# Mutating a nanobody against ribosomal protein S11

The target is ribosomal protein S11 from Gelidiales, possibly one domain of it: MTNINYSKSLLLKVYFQPTNILFTLTFLEGSIVFWTSVGMWKIRGTKKLTLAAIEIALKAIFKKVAQLNCKFLHIELCGFNKNKKTITKLLKSGSTKIRSISDKTSNPHNGCRKKKSRRI

The starting binder is a 119-residue nanobody: QLQLVESGGGLVQAGGSLRLSCTASGRADVMGWFRQGPGKEREFVALIIIEFGVIYYADSVKGRFTISRDNAKNTLYLQMNSLKSEDTAVYYCAANNKPEADVGEWKYWGKGTRVTVSS

The predicted pose of the binder on its target:
Amino acid sequence: MTNINYSKSLLLKVYFQPTNILFTLTFLEGSIVFWTSVGMWKIRGTKKLTLAAIEIALKAIFKKVAQLNCKFLHIELCGFNKNKKTITKLLKSGSTKIRSISDKTSNPHNGCRKKKSRRI
Amino acid sequence: QLQLVESGGGLVQAGGSLRLSCTASGRADVMGWFRQGPGKEREFVALIIIEFGVIYYADSVKGRFTISRDNAKNTLYLQMNSLKSEDTAVYYCAANNKPEADVGEWKYWGKGTRVTVSS
């Protein structure tokens, strides 16, 4: 039985930088509910992103998605990182119904680069 | 330990403006503003994820409030425009600076600064 209060759609934005990756989780209208970065899970004494840190960050995201009883997850990717394909695969292997995945790297609307402060 | 000191609260008429400041004693990965109105639960207002420059606002303040940061002074600002009586609250600065297992919890809090919006 689906309850309207439990059927919210969520937007996961993934911001890639060479040395770190940010995840923000919002409702579709843009209200933030959660965030984490891979850098927050790094082992002390290392500057490189590890698969373990990526998996821990993604587990935190999926835990929050489950807590919110999300019906659909939309994903926006922004930027470049060598782990981009790995993260995409890990996101798809989750149990959450993914409605869309889009790459906004060259078309920043509300992610990599704000529309009103665009510089080229 | 990270310390946060807010300032700039006061009494303002509806439709007016006020600018809050929060100075951090050290490095933060995220800084934000929360508020607690009379008889209400504390609610999110705005945040900035510093390394990425990513900013989020609560729906109730979008278009009226602007968060900004002076990295040299390690200071977070909240410019509050078009104030309403519903914005009356104690405003708290919050921050995190550690990669801990409890992601999304705000570890450091200021003492708050009071904003009263009169009609």

The site runs across target strands carrying Y15, L22, I32 and W35, edged by polar Q17, N20 and T24, and reaches helical M40 and W41. Numbering is sequential along each chain, without an antibody scheme, and mutations are always in the binder. Every verdict on binding comes from scoring the interface of a predicted structure, so nothing here is measured.

## E to T at position 51, F to Y at 52, A to D at 101

What happens when the second and third binding loops change together? Computed binding falls sharply. Originally, binder E51 hydrogen-bonds to target N20, F52 nestles among target Y15, Q17, N20, I21 and L22, and A101 grazes target W41. The mutant cannot be placed reliably, and no single mutation can be blamed.

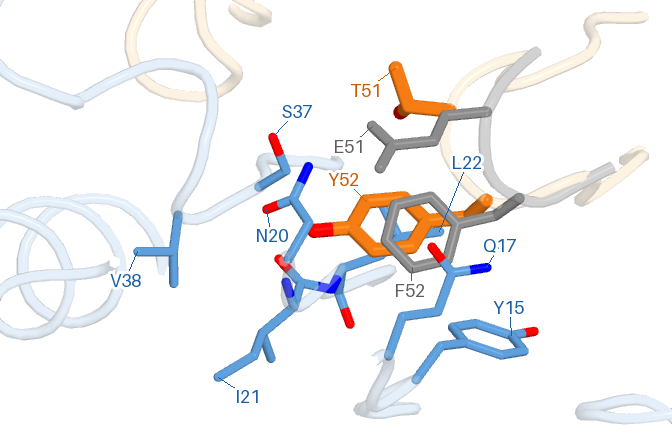
F to Y at 52 and E to T at 51 near target Y15, N20 and L22, with old side chains gray, new ones orange and target residues blue. Throughout, dashed lines are the polar contacts of just the one model drawn; some don't hold up in repeat predictions, and the text doesn't count them.

## I to N at position 49, F to A at 52, G to T at 104

How does a less hydrophobic surface fare? It is far inferior by the score, with no dependable pose. Binder I49 normally rests against target L22 and W35, while G104 only skims the target. Losing nonpolar bulk at 49 and 52 is a plausible cause.

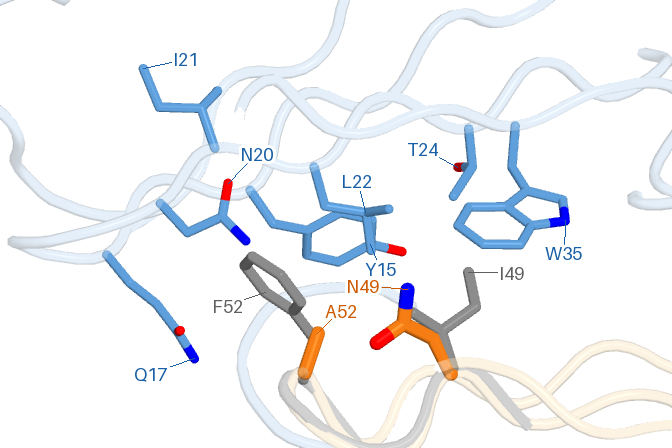
F to A at 52 and I to N at 49 near target Y15, L22 and W35.

## V to D at position 54

What does one new charge in the second loop do? By the model, this mutant is much less likely to bind. Binder V54 lies against target Y15 and L22, whereas aspartate yields no convincing complex. Burying a carboxylate there probably costs too much hydration.

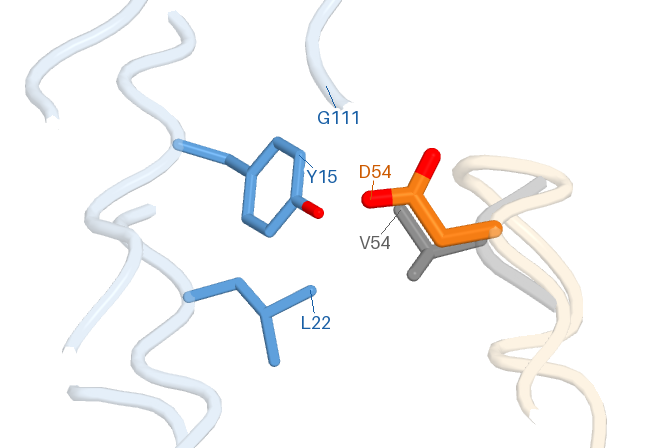
V to D at 54 near target Y15 and L22.

## P to Y at position 99, A to G at 101

And if the third loop trades proline for tyrosine and acquires a glycine? Computed binding goes up, and this becomes the parent sequence. Binder P99 had touched target M40, and A101 had grazed W41. Neither replacement makes a steady contact, but binder L47 and W106 now reach target W35. A more flexible loop may let those residues settle.

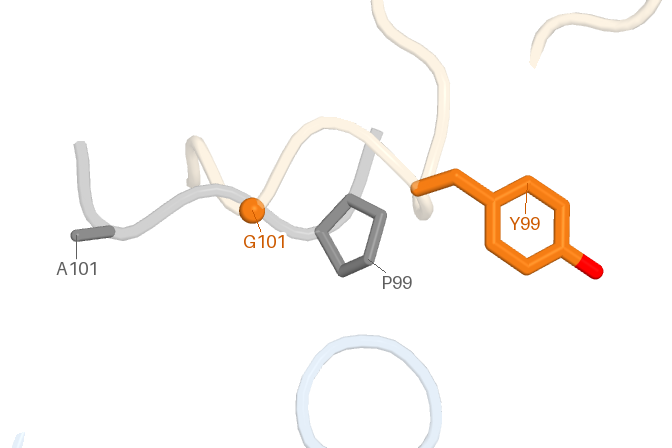
P to Y at 99 and A to G at 101, with no target residue close enough to draw.

## I to V at position 49, G to K at 104, W to Y at 106

Do two smaller side chains and a lysine matter? The mutant scores as far inferior, and its placement is uncertain. Binder I49 and W106 both contact target W35 in the parent, while G104 has no steady partner. Trimming both may leave that tryptophan poorly covered, though the lysine could contribute.

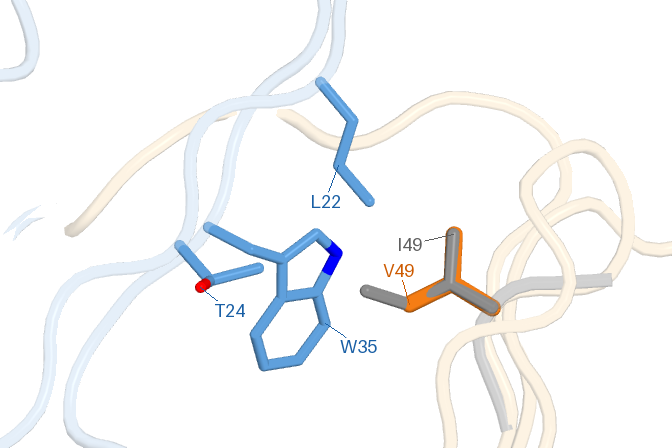
I to V at 49 near target L22, T24 and W35.

## I to F at position 49, Y to K at 56, G to I at 104

What about more bulk at 49 and 104, with a charge at 56? Computed binding drops steeply, leaving no trustworthy pose. Binder Y56 ordinarily hydrogen-bonds to target Y15 and T24 and lies across T24, T26 and I32. Lysine probably cannot stand in for that ring, and phenylalanine may crowd target L22 and W35.

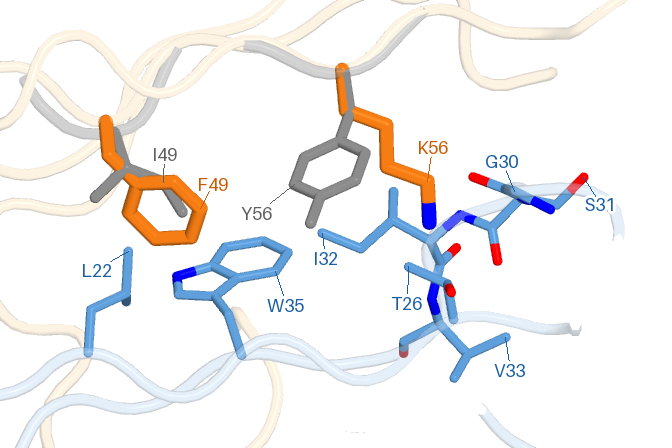
Y to K at 56 and I to F at 49 near target L22, T26, I32 and W35.

## K to G at position 98

Does removing a side chain early in the third loop register? The mutant is superior by the score and becomes the parent sequence. Both lysine and glycine merely brush target M40, so these contacts do not explain the gain. Added backbone freedom is one possibility.

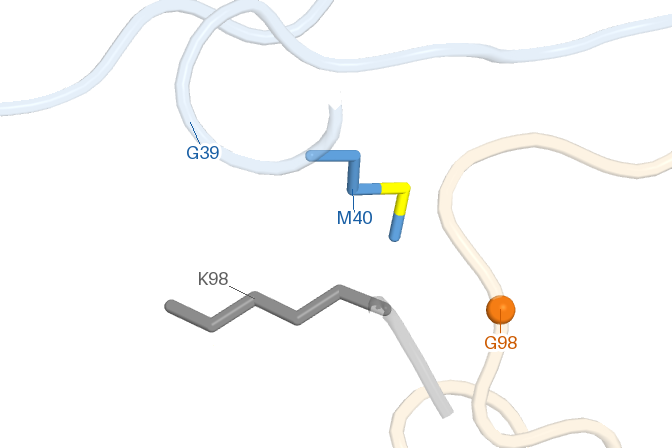
K to G at 98 near target G39 and M40.

## V to A at position 30, D to Y at 102

What follows from shrinking a first-loop residue and adding a third-loop ring? The model makes binding less likely. Binder position 30 keeps its contact with target W35. Binder D102 forms a salt bridge with target K64, whereas tyrosine only leans on K64 and F34, and binder E100 loses target T36. The added packing may not repay the lost charge pair.

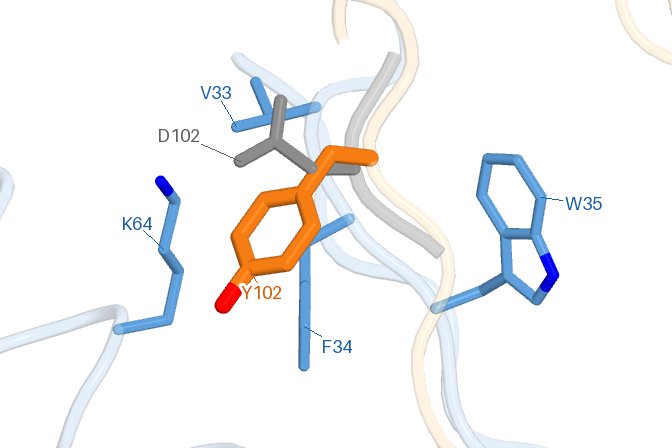
D to Y at 102 near target F34 and K64.

## E to G at position 51, Y to P at 99

Suppose 51 loses its side chain and proline returns to 99: what then? Computed binding is about level, and the parent stays. Binder E51's hydrogen bond to target N20 gives way to a backbone bond to Q17. In the current parent, Y99 contacts target M40 and W41 and makes a backbone hydrogen bond with T36. Proline preserves all of that, which may explain the tie.

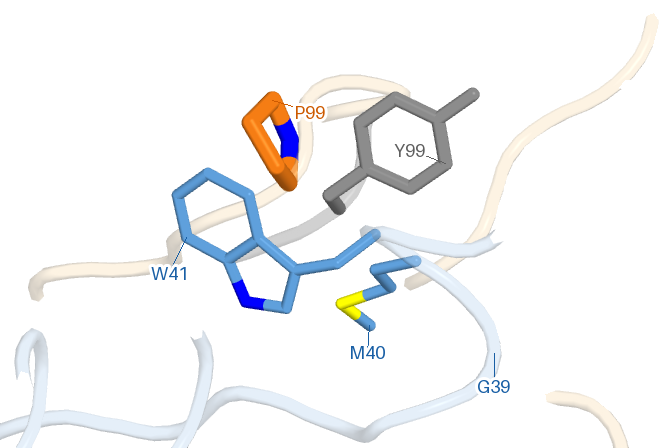
Y to P at 99 near target M40 and W41.

## Y to I at position 99, G to M at 101

Would two nonpolar side chains suit the third loop? The score rates this mutant far inferior. The pose shifts, leaving binder I99 just grazing target R44. Binder G101 had paired backbone to backbone with target W35, but methionine sits against M40 instead. Binder L47 also loses target W35, and E100 loses F34 and T36, suggesting that the loop has slipped out of alignment.

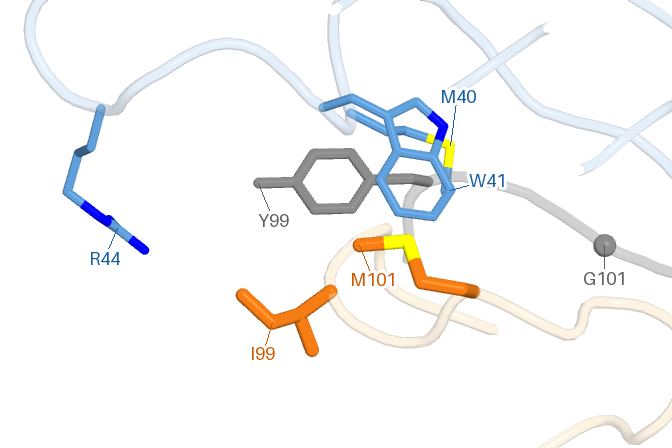
Y to I at 99 and G to M at 101 near target M40, W41 and R44.

## Y to T at position 99, D to Y at 102

Can the tyrosine move along the loop? Computed binding goes far down. The nanobody shifts, T99 has no lasting contact, and Y102 skims target W35 where aspartate had paired with K64. Binder D59 also approaches target E29, probably adding repulsion.

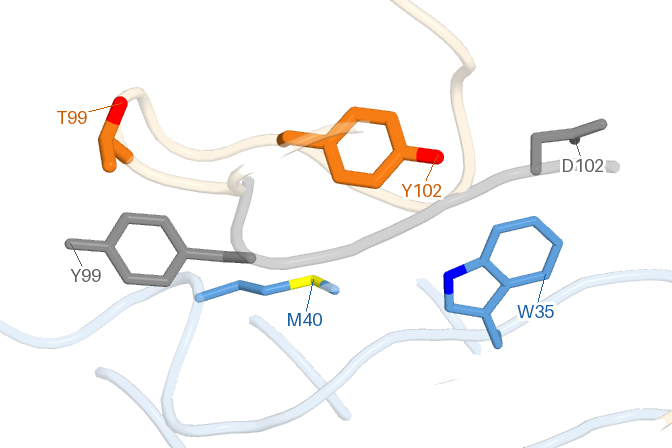
Y to T at 99 and D to Y at 102 near target W35 and M40.

## L to I at position 47, E to F at 51, W to Y at 106

How do two conservative swaps combine with a new phenylalanine? Binding becomes much less likely by the model, which finds no reliable arrangement. In the parent, L47 touches target I32 and W35, W106 also touches W35, and E51 bonds to target N20. Disturbed packing around W35 or crowding at binder position 51 could be responsible.

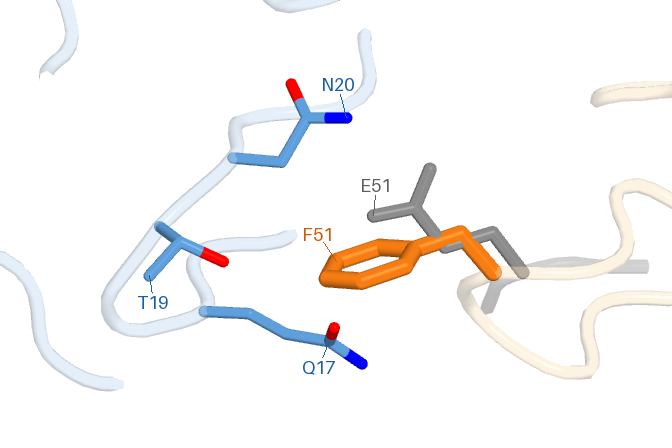
E to F at 51 near target Q17, T19 and N20.

## D to N at position 29, V to A at 30, E to G at 51

What if two acidic groups go and position 30 shrinks? Computed binding rises, giving a new parent sequence. Binder N29 rests against target M40, which aspartate only brushed, A30 retains target W35, and G51 gives up the N20 bond for a glancing contact with Q17. Binder Y99 gains a backbone hydrogen bond with target W41, while E100 loses T36. The mutations at 30 and 51 brought no gain in earlier combinations, which points toward 29 without isolating it.

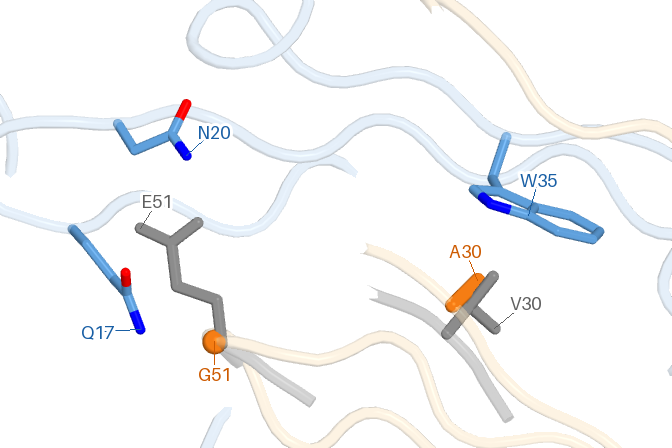
E to G at 51 and V to A at 30 near target Q17, N20 and W35.

## N to E at position 29

How does glutamate compare with asparagine here? It proves far inferior by the score. Binder E29 scarcely reaches target M40, and binder Y99 loses its backbone hydrogen bonds with target T36 and W41. Since aspartate also made little contact, this spot seems to prefer a neutral amide to an acid.

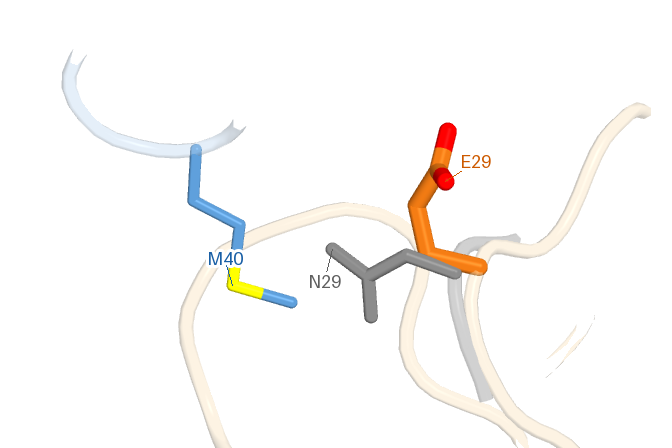
N to E at 29 near target M40.

## F to W at position 52, G to K at 53, Y to L at 56

What comes of redistributing bulk around the second loop? Computed binding plunges, and no clear pose emerges. Tryptophan may overfill the space of binder F52, and leucine cannot supply Y56's hydrogen bond to target T24. Binder G53 has no regular partner, so the lysine's role is unclear.

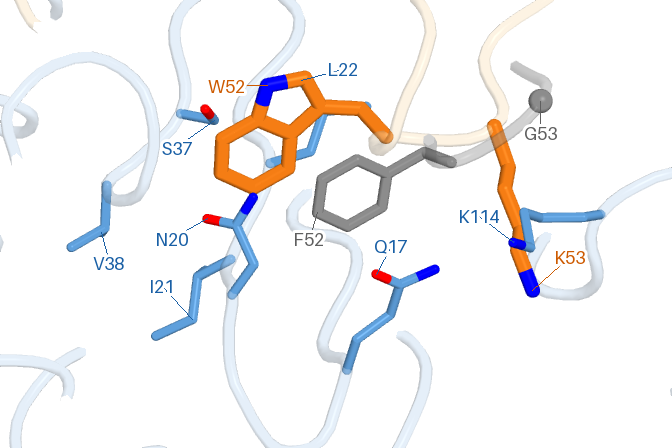
F to W at 52 and G to K at 53 near target Q17, N20 and L22.

## G to Y at position 53, Y to N at 56

Is a tyrosine at 53 equivalent to one at 56? This mutant is less likely to bind, by the model. Position 53 still finds no steady partner. Binder N56 hydrogen-bonds to the backbone of target G30 and I32 and still touches I32, but gives up T24 and T26. Binder F44 loses target I32, and Y99 loses its bond with target W41. The new hydrogen bonds apparently cannot replace the ring's broad contact.

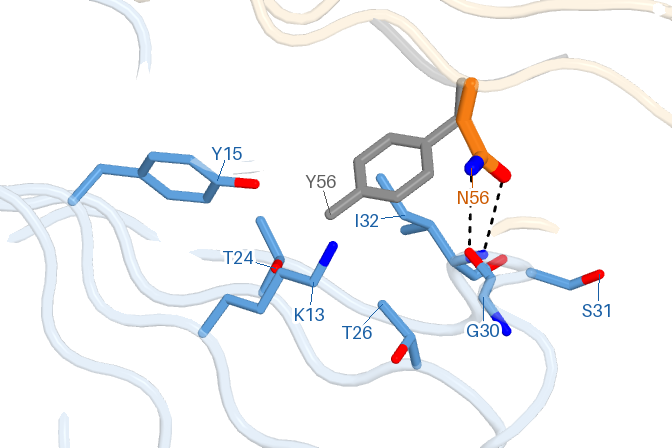
Y to N at 56 near target T24, T26, G30 and I32.

## Y to E at position 56, V to L at 103

What about an acid at 56 and a longer side chain at 103? By the score, the mutant is greatly inferior, with no credible placement. Binder Y56 and V103 both contact target I32 in the parent, and V103 also pairs with the backbone of target V33. Either mutation could upset this shared patch.

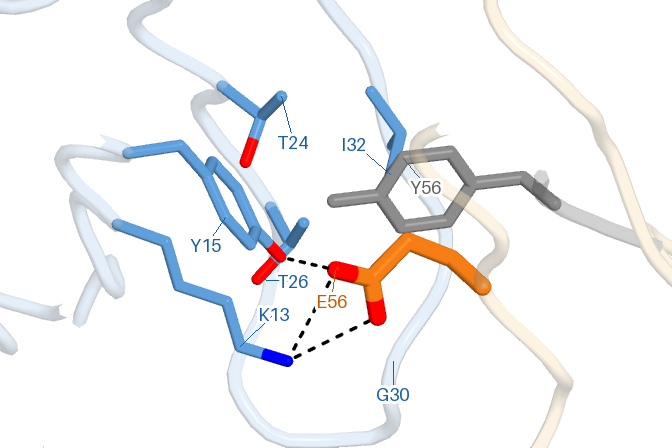
Y to E at 56 near target K13, T24, T26 and I32.

## F to Y at position 52, V to A at 54, G to A at 98

How much do three changes of a few atoms count? Computed binding declines heavily, and the pose becomes uncertain. The hydroxyl may fit poorly where binder F52 sits, alanine at 54 offers target Y15 and L22 less surface, and alanine at 98 may restrict the loop near target M40. These effects cannot be separated.

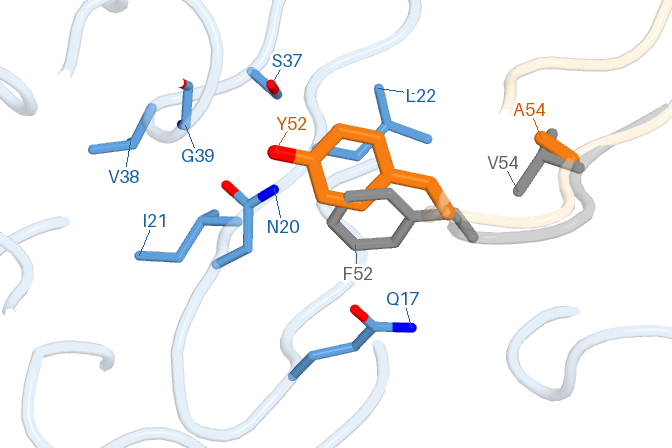
F to Y at 52 and V to A at 54 near target Q17, N20 and L22.

## What the target asks of a binder

The best design carries D to N at position 29, V to A at 30, E to G at 51, K to G at 98, P to Y at 99 and A to G at 101. It is far superior to the start by the score, and its interface is predicted with confidence.

Its sequence is: QLQLVESGGGLVQAGGSLRLSCTASGRANAMGWFRQGPGKEREFVALIIIGFGVIYYADSVKGRFTISRDNAKNTLYLQMNSLKSEDTAVYYCAANNGYEGDVGEWKYWGKGTRVTVSS

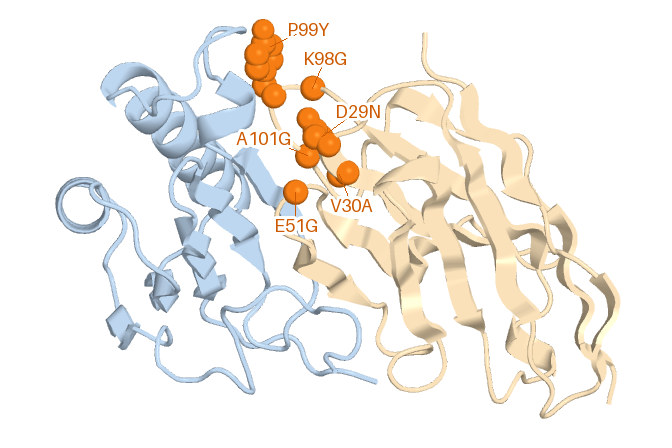
The final complex, with the target pale blue, the binder pale orange and side chains that differ from the start as orange spheres.

The predictions favor hydrophobic cover for the target's strands. Binder F52 and V54 cover target Y15 and L22, binder F44 and L47 meet target I32, and binder A30, L47, I49 and W106 surround target W35. Binder Y56 supplies both a broad ring and a hydrogen bond to target T24.

In the third loop, they favor glycine at 98 and 101, tyrosine or perhaps proline at 99 against target M40 and W41, and aspartate at 102 opposite target K64. Binder G101 and V103 pair with the backbone of target W35 and V33. Elsewhere, neutral asparagine suits position 29, and glycine is enough at 51.

The clearest things to avoid, by the model, are acidic residues at binder positions 29 and 54, each tested alone. Every mutant altering 49, 52, 56, 102, 104 or 106 also scores lower, although each carries other mutations that may share the blame.